# Side-chain requirements of a nanobody designed against VapC

The starting design is a 113-residue nanobody modelled against a largely helical surface of ribonuclease VapC from *Mesorhizobium*.

Target sequence: MLVLDASILVKLFRDEPDSPLAKAAVIHCAERRIAHLAPGLALYEVLSVALHYGVPFDIPVRLIAALKKTGFRFIEPNAEDLNKAEAIATTKTSAHGFPALADSIYHAMAIVRNGTFLTADKRHFDRTRTFGGVQLLAEWRPD

Starting design: QVQLVESGGGLVQPGRSLRLSCAASGYSISFFEVAWYRQAPGKQRELVASISSSGSTKYADSVKGRFTISRDNGKNTVYLQMNSLKPEDTAVYYCNVPLLDYWGQGTQVTVSS

Computed backbone of the complex, before any changes:
Amino acid sequence: MLVLDASILVKLFRDEPDSPLAKAAVIHCAERRIAHLAPGLALYEVLSVALHYGVPFDIPVRLIAALKKTGFRFIEPNAEDLNKAEAIATTKTSAHGFPALADSIYHAMAIVRNGTFLTADKRHFDRTRTFGGVQLLAEWRPD
Amino acid sequence: QVQLVESGGGLVQPGRSLRLSCAASGYSISFFEVAWYRQAPGKQRELVASISSSGSTKYADSVKGRFTISRDNGKNTVYLQMNSLKPEDTAVYYCNVPLLDYWGQGTQVTVSS
Repeated sequence: MLVLDASILVKLFRDEPDSPLAKAAVIHCAERRIAHLAPGLALYEVLSVALHYGVPFDIPVRLIAALKKTGFRFIEPNAEDLNKAEAIATTKTSAHGFPALADSIYHAMAIVRNGTFLTADKRHFDRTRTFGGVQLLAEWRPD
Repeated sequence: QVQLVESGGGLVQPGRSLRLSCAASGYSISFFEVAWYRQAPGKQRELVASISSSGSTKYADSVKGRFTISRDNGKNTVYLQMNSLKPEDTAVYYCNVPLLDYWGQGTQVTVSS
């Protein structure tokens, strides 16, 4: 199972160098019936990006509706998830400070469910790789 | 809001040609696959042709060799060139972005003597 970063969802409607890979990962989940999810927080992060780039909200809203037809679900973090997220977010791993809370929640939800947090955020990956349960989009492969 | 507007339909004789246009506004559709569908009276809507964001095309068997889909991302527009038109091509033609479920209002194509 995968927890999808908001940045992965954004790549489904923005033309970025790794957008083809993000599309491939999502299609693979749909075709292979691999559970893929994000917390509701991801919707707001996606809409924030849409607002920043002048993308009408109707586009990400319809995209997410299409994803839900293929097995994507919004799942809210429970207390266990949030406790793990705090452990991740409070880990000082470099002179650059702490992991962001949003990324730590996504990562924690993946760890708690014995899954993988798929992200394009190399900083989060480098800061938190010792926790496991995180994979860079650039390194994603089917199966 | 994103809108799709089809144009180029009309009444033509068999064997003639028409070029349909699907102009998008509100946001660029260059990133998305675009499709043409048609619906004849009393029939279900059917896929005619599609073009991916990279330019790869697909066609229904009934139109292969006669119809050509293309896109001009600079004009935010997708075209359907329809050659050697037959009476069975008579339908309302719709432009569609399948992933996002955007549809135009349609343009009528009528092929008759």

Residues are numbered sequentially along each chain, not by an antibody scheme. In the binder's CDR1 loop, Phe31 and Phe32 lie around target Phe13, while Tyr27 joins framework Val2 against target Ile59. CDR3 residues 99 to 102 cover the target helix bearing Asp58, Ile59, Arg62 and Leu63. All structures and binding effects described here are computed rather than measured.

## 1. G26I/Y27V/Y102Q

Binder Gly26 grazes target Pro56, and Tyr27 rests on target Val55, Pro56 and Ile59. Binder Tyr102 contacts target Asp58, Ile59 and Arg62, hydrogen-bonding to the first. Carrying G26I/Y27V/Y102Q, the binder is predicted to bind worse than the starting design, which remains the current lead. No reliable pose emerges. Losing two aromatic rings beside target Ile59 is a plausible cause.

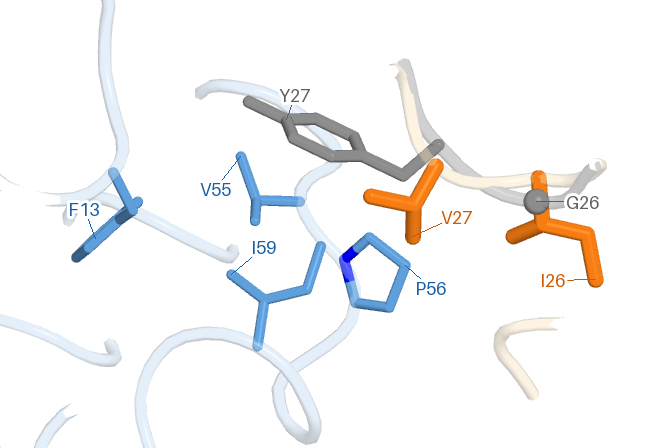
Y27V and G26I are overlaid on the earlier pose near target Phe13, Val55, Pro56 and Ile59, with old side chains gray, new ones orange and target residues blue. In every panel, a dashed line is a polar contact in that particular model; some don't hold up in repeat predictions, and the text doesn't count them.

## 2. F31E/L100H/Y102F

Binder Phe31 touches target residues 12 to 15, Ser19 and Lys23, while Leu100 and Tyr102 share target Ile59 and Arg62. The F31E/L100H/Y102F variant's affinity is estimated to be lower than that of the current lead. Its placement is uncertain, but polar groups may be poor substitutes for the hydrophobic side chains at positions 31 and 100.

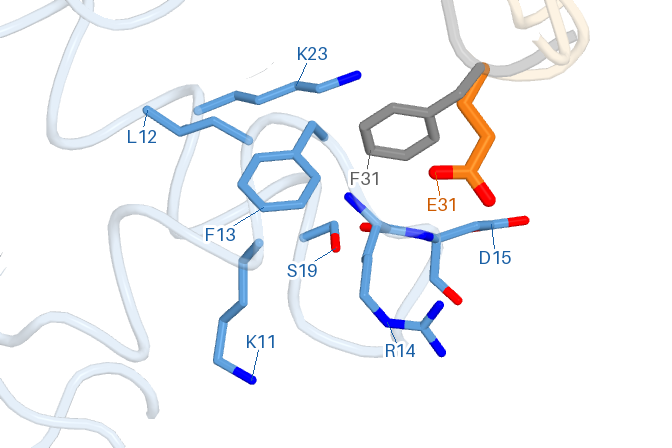
F31E is overlaid on the earlier pose near target Leu12, Phe13, Asp15 and Lys23.

## 3. S54G/P98A/L99D

Binder Ser54, in CDR2, and Pro98, in CDR3, make no persistent target contact; Leu99 leans on target Leu63. What S54G/P98A/L99D produces is much tighter predicted binding, and this design becomes the current lead.

The pose shifts, leaving Asp99 only brushing target Arg62 and Ala66. Binder Ser28 now lies against target Phe13, forms a backbone-to-backbone hydrogen bond with it, and also hydrogen-bonds to target Lys23. Meanwhile, Tyr27 leaves target Val55 and Pro56, and Phe31 leaves target Phe13. The gain may come from this reseating of CDR1, although no single change can be credited.

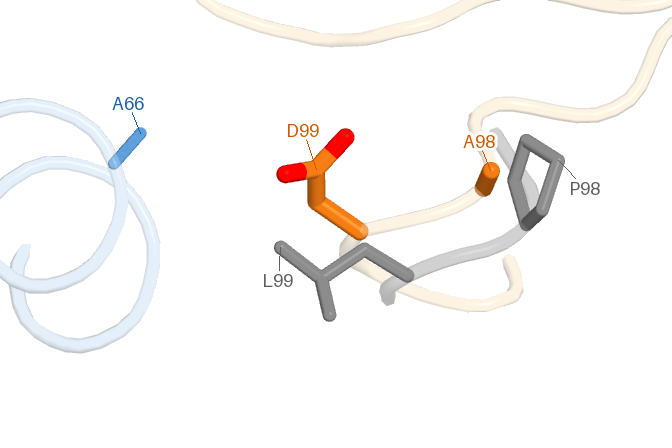
L99D and P98A appear near target Ala66, with the old binder laid onto the new pose.

## 4. S28F

Binder Ser28 bridges target Phe13 and Lys23. S28F is expected to lower affinity sharply relative to the current lead. The variant cannot be placed with confidence. A phenyl ring offers no hydrogen bond to the lysine and probably crowds the closely approaching backbones.

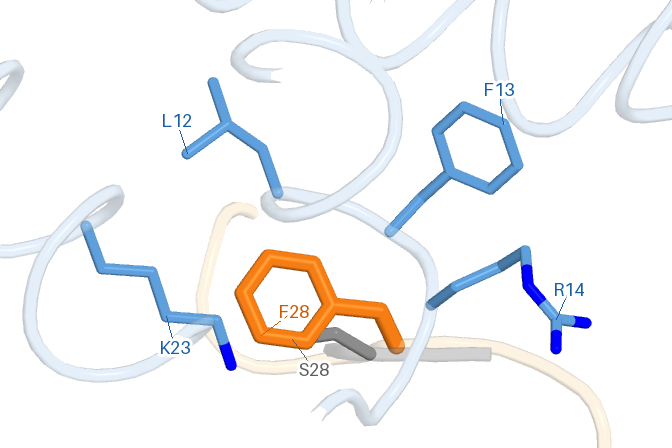
S28F is overlaid on the earlier pose beside target Leu12, Phe13, Arg14 and Lys23.

## 5. S30W/F32P/Y102F

Binder Ser30 hydrogen-bonds to target Lys23, Phe32 meets target Arg62 and Leu63, and Tyr102 hydrogen-bonds to target Asp58 while touching Ile59. The prediction for S30W/F32P/Y102F: a far worse binder than the current lead.

In a different pose, Trp30 contacts target Leu12, Lys23, Val26 and Ile27; Pro32 reaches target Ala66, Leu67 and Thr70; and Phe102 meets target Arg62. This new packing apparently fails to compensate for the original arrangement and its hydrogen bonds.

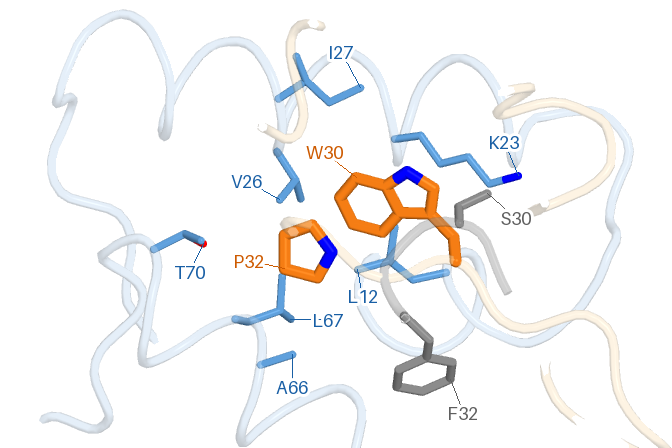
S30W and F32P appear with target Leu12, Lys23, Val26, Ile27, Ala66, Leu67 and Thr70.

## 6. G26E/S28G/L100F

Binder Gly26 skims target Phe13 and Val55, Ser28 bonds to target Phe13 and Lys23, and Leu100 rests on target Ile59 and Arg62. Carrying G26E/S28G/L100F, the binder is predicted to bind far worse than the current lead. No dependable pose is found. Glycine removes the serine hydroxyl and may loosen CDR1, but either other change could contribute.

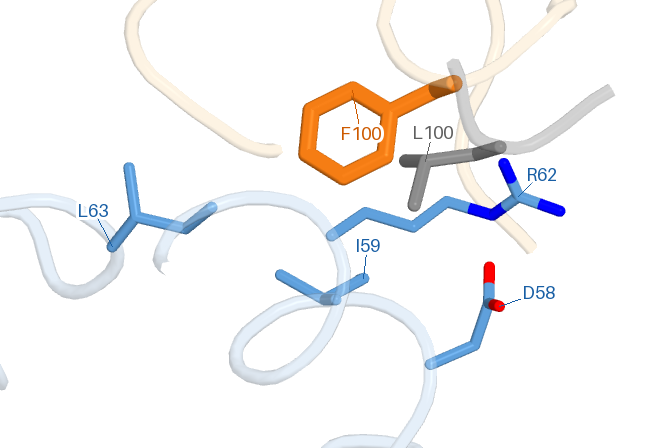
L100F is shown with target Asp58, Ile59, Arg62 and Leu63.

## 7. S28D

Binder Ser28, the partner of target Phe13 and Lys23, here becomes aspartate. The S28D variant's affinity is estimated to be far below that of the current lead, and its pose is unresolved. Although aspartate could in principle pair with the lysine, its carboxylate may be repelled by nearby backbone carbonyls. Together with S28F, this suggests a site suited to a small, neutral hydrogen-bonding residue.

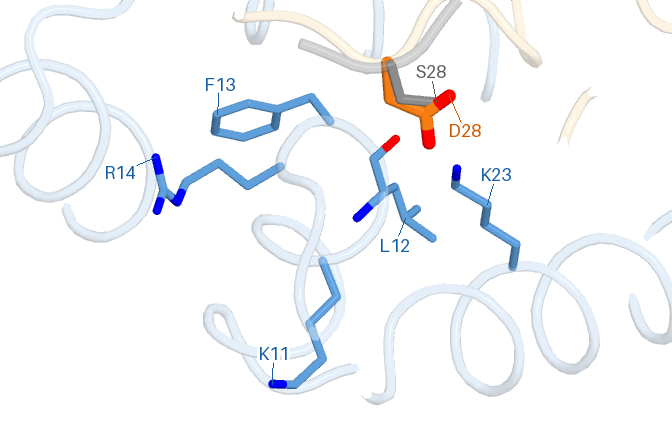
S28D is overlaid on the earlier pose near target Lys11 to Arg14 and Lys23.

## 8. S30T

Binder Ser30 touches target Lys23 and hydrogen-bonds to it. What S30T produces is tighter modelled binding, and the change is carried into the current lead. Thr30 keeps both interactions, so its contacts alone do not explain the gain. Threonine retains the hydroxyl, and its added methyl group may steady the loop.

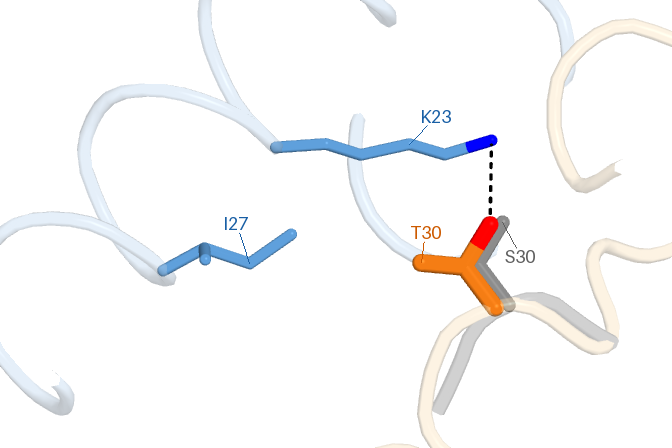
S30T is shown beside target Lys23 and Ile27.

## 9. Y27R/S28Q/T30H

Binder Tyr27 lies on target Ile59, while Ser28 and Thr30 both hydrogen-bond to target Lys23. Y27R/S28Q/T30H is expected to lower affinity greatly against the current lead. The new contacts cannot be assigned. Larger residues probably disrupt the compact arrangement around the lysine, and arginine brings charge to a hydrophobic contact.

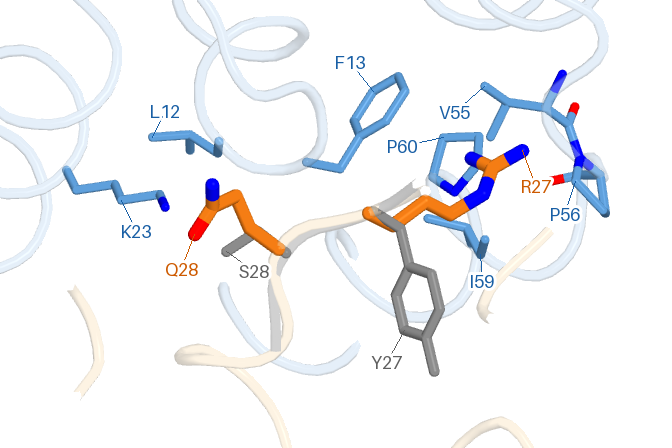
S28Q and Y27R are overlaid on the earlier pose near target Phe13, Lys23, Pro56 and Ile59.

## 10. Y102T

In the current lead, binder Tyr102 contacts target Ile59 but no longer shows a hydrogen bond to target Asp58. The computed outcome of Y102T: a much worse binder, with no trustworthy pose. This isolated change suggests that the ring matters despite its modest contact, perhaps because threonine is too short to cover the isoleucine.

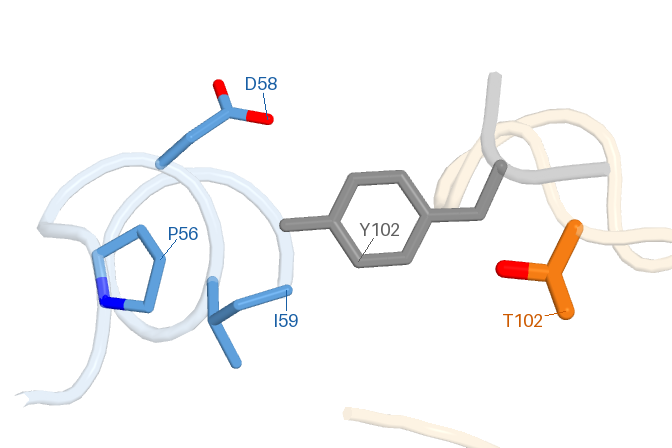
Y102T is shown with target Pro56, Asp58 and Ile59.

## 11. D99Y

Binder Asp99 makes only glancing contact with target Arg62 and Ala66. Carrying D99Y, the binder is predicted to bind far worse than the current lead. Tyr99 nevertheless presses against target Arg62 and gains a backbone hydrogen bond to it, so the contacts do not account for the loss. A small acidic residue may complement the arginine at a distance, as neither tyrosine nor the original leucine can.

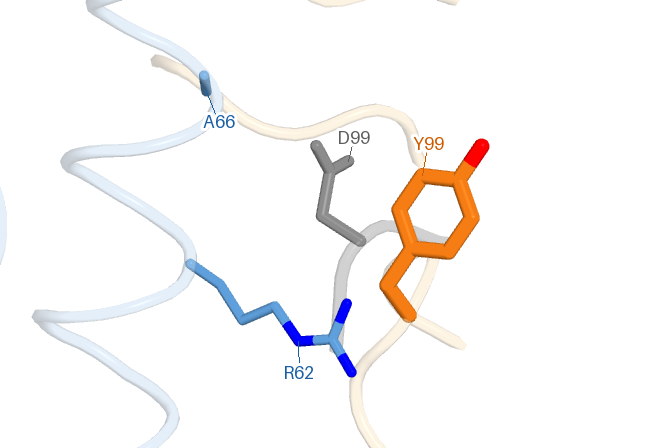
D99Y is shown beside target Arg62 and Ala66.

## 12. T30S/F31I/L100I

Binder Thr30 bonds to target Lys23, and Phe31 nestles among target Leu12, Lys23, Val26, Ile27, Leu63 and Leu67. Binder Leu100 spans target Asp58, Ile59 and Arg62. The T30S/F31I/L100I variant's affinity is estimated to be much lower than the current lead's. Its placement is unclear. T30S reverses a favorable change, and the β-branched isoleucines, though hydrophobic, may fit their sites poorly.

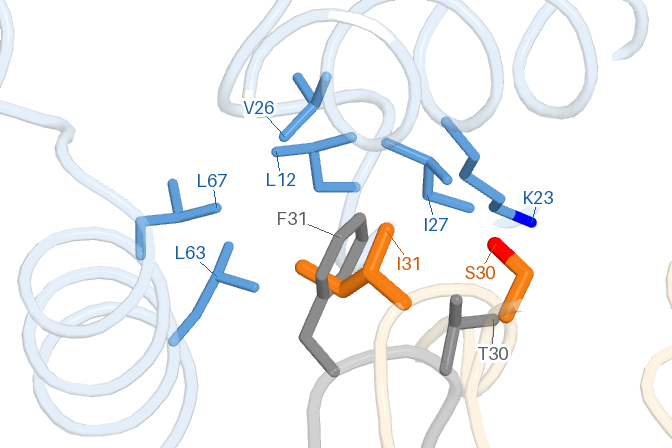
F31I and T30S appear with target Leu12, Lys23, Val26, Ile27, Leu63 and Leu67.

## 13. S28G/F31M/D99N

Binder Ser28 links target Phe13 and Lys23, Phe31 occupies the hydrophobic patch just described, and Asp99 skirts target Arg62. What S28G/F31M/D99N produces is far weaker predicted binding than the current lead's, without a well-defined pose. A hydroxyl, a ring and a charge disappear together, so their contributions cannot be separated.

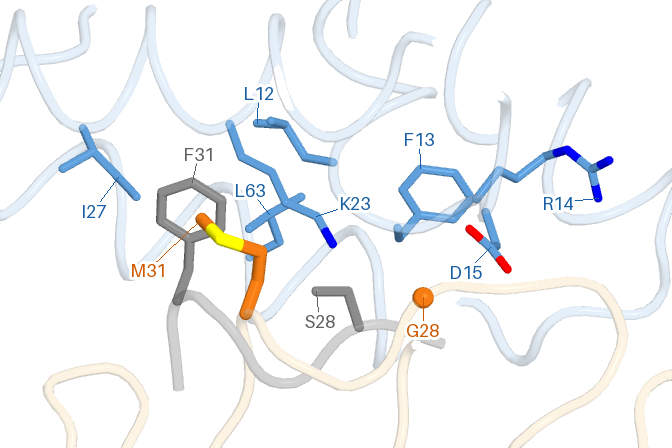
F31M and S28G appear near target Leu12, Phe13, Lys23, Ile27 and Leu63.

## 14. F31R/L100T/Y102R

Binder Phe31 sits among the target's aliphatic side chains, while Leu100 and Tyr102 cover target Ile59. F31R/L100T/Y102R is expected to leave affinity far below the current lead's. No reliable contacts emerge. Burying arginine in a hydrophobic patch is probably costly, and target Lys23 and Arg62 may repel the added charges.

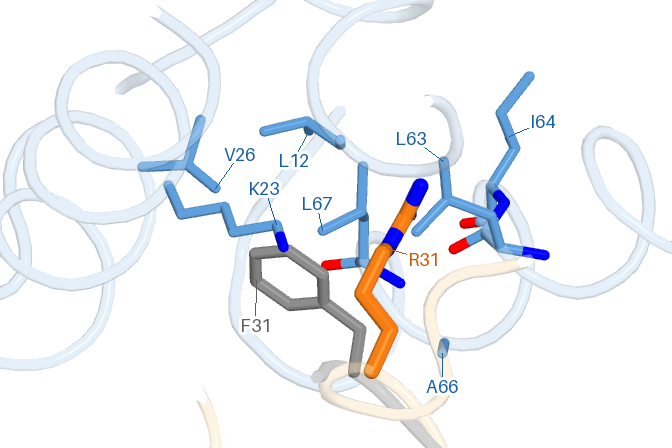
F31R is overlaid on the earlier pose among target Leu12, Lys23, Val26, Leu63 and Leu67.

## 15. Y27A/L100F/Y102W

Binder Tyr27, Leu100 and Tyr102 all converge on target Ile59. The prediction for Y27A/L100F/Y102W: a far worse binder than the current lead. Its pose is indeterminate. Removing one ring while enlarging the other two residues may spoil the fit around the isoleucine.

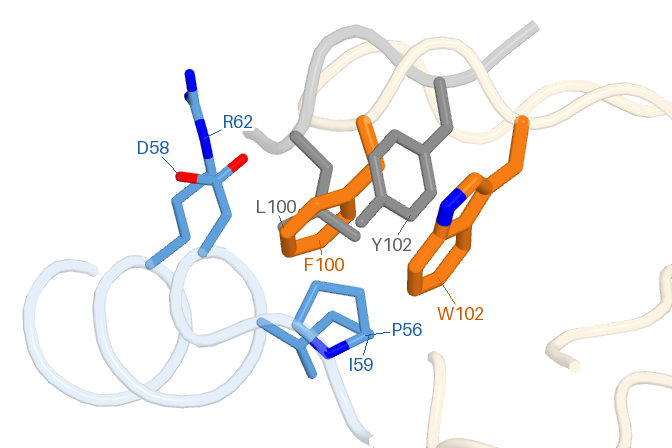
L100F and Y102W appear with target Pro56, Asp58, Ile59 and Arg62.

## What the target asks of a binder

The best design overall is design 8, which carries S30T/S54G/P98A/L99D. Its interface is confidently modelled, and it is predicted to bind far better than the starting design.

Final sequence: QVQLVESGGGLVQPGRSLRLSCAASGYSITFFEVAWYRQAPGKQRELVASISSGGSTKYADSVKGRFTISRDNGKNTVYLQMNSLKPEDTAVYYCNVADLDYWGQGTQVTVSS

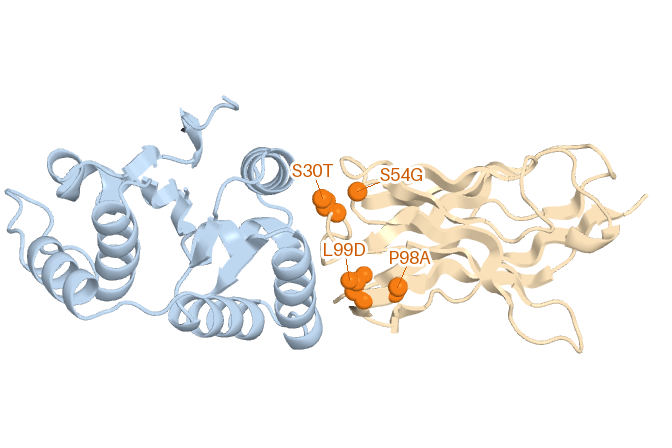
The whole final complex shows the target in pale blue and the binder in pale orange, with side chains that differ from the start as orange spheres.

The predictions favor small hydroxyl-bearing residues in CDR1 facing target Lys23: serine at binder position 28, whose backbone also pairs with target Phe13, and threonine at 30. Beside them, Phe31 fills the target's hydrophobic patch and Phe32 covers target Arg62 and Leu63. Binder Tyr27, Leu100 and Tyr102 surround target Ile59, with Val2 on target Pro56. At binder position 99, aspartate is favored over tyrosine despite making less contact.

Single changes support the preferences at positions 28, 30, 99 and 102; the others rest on modelled contacts and combined changes. The predictions argue against bulk or negative charge at 28 and a short side chain at 102 and, less directly, against charge at 31 or reshaping the cluster around target Ile59.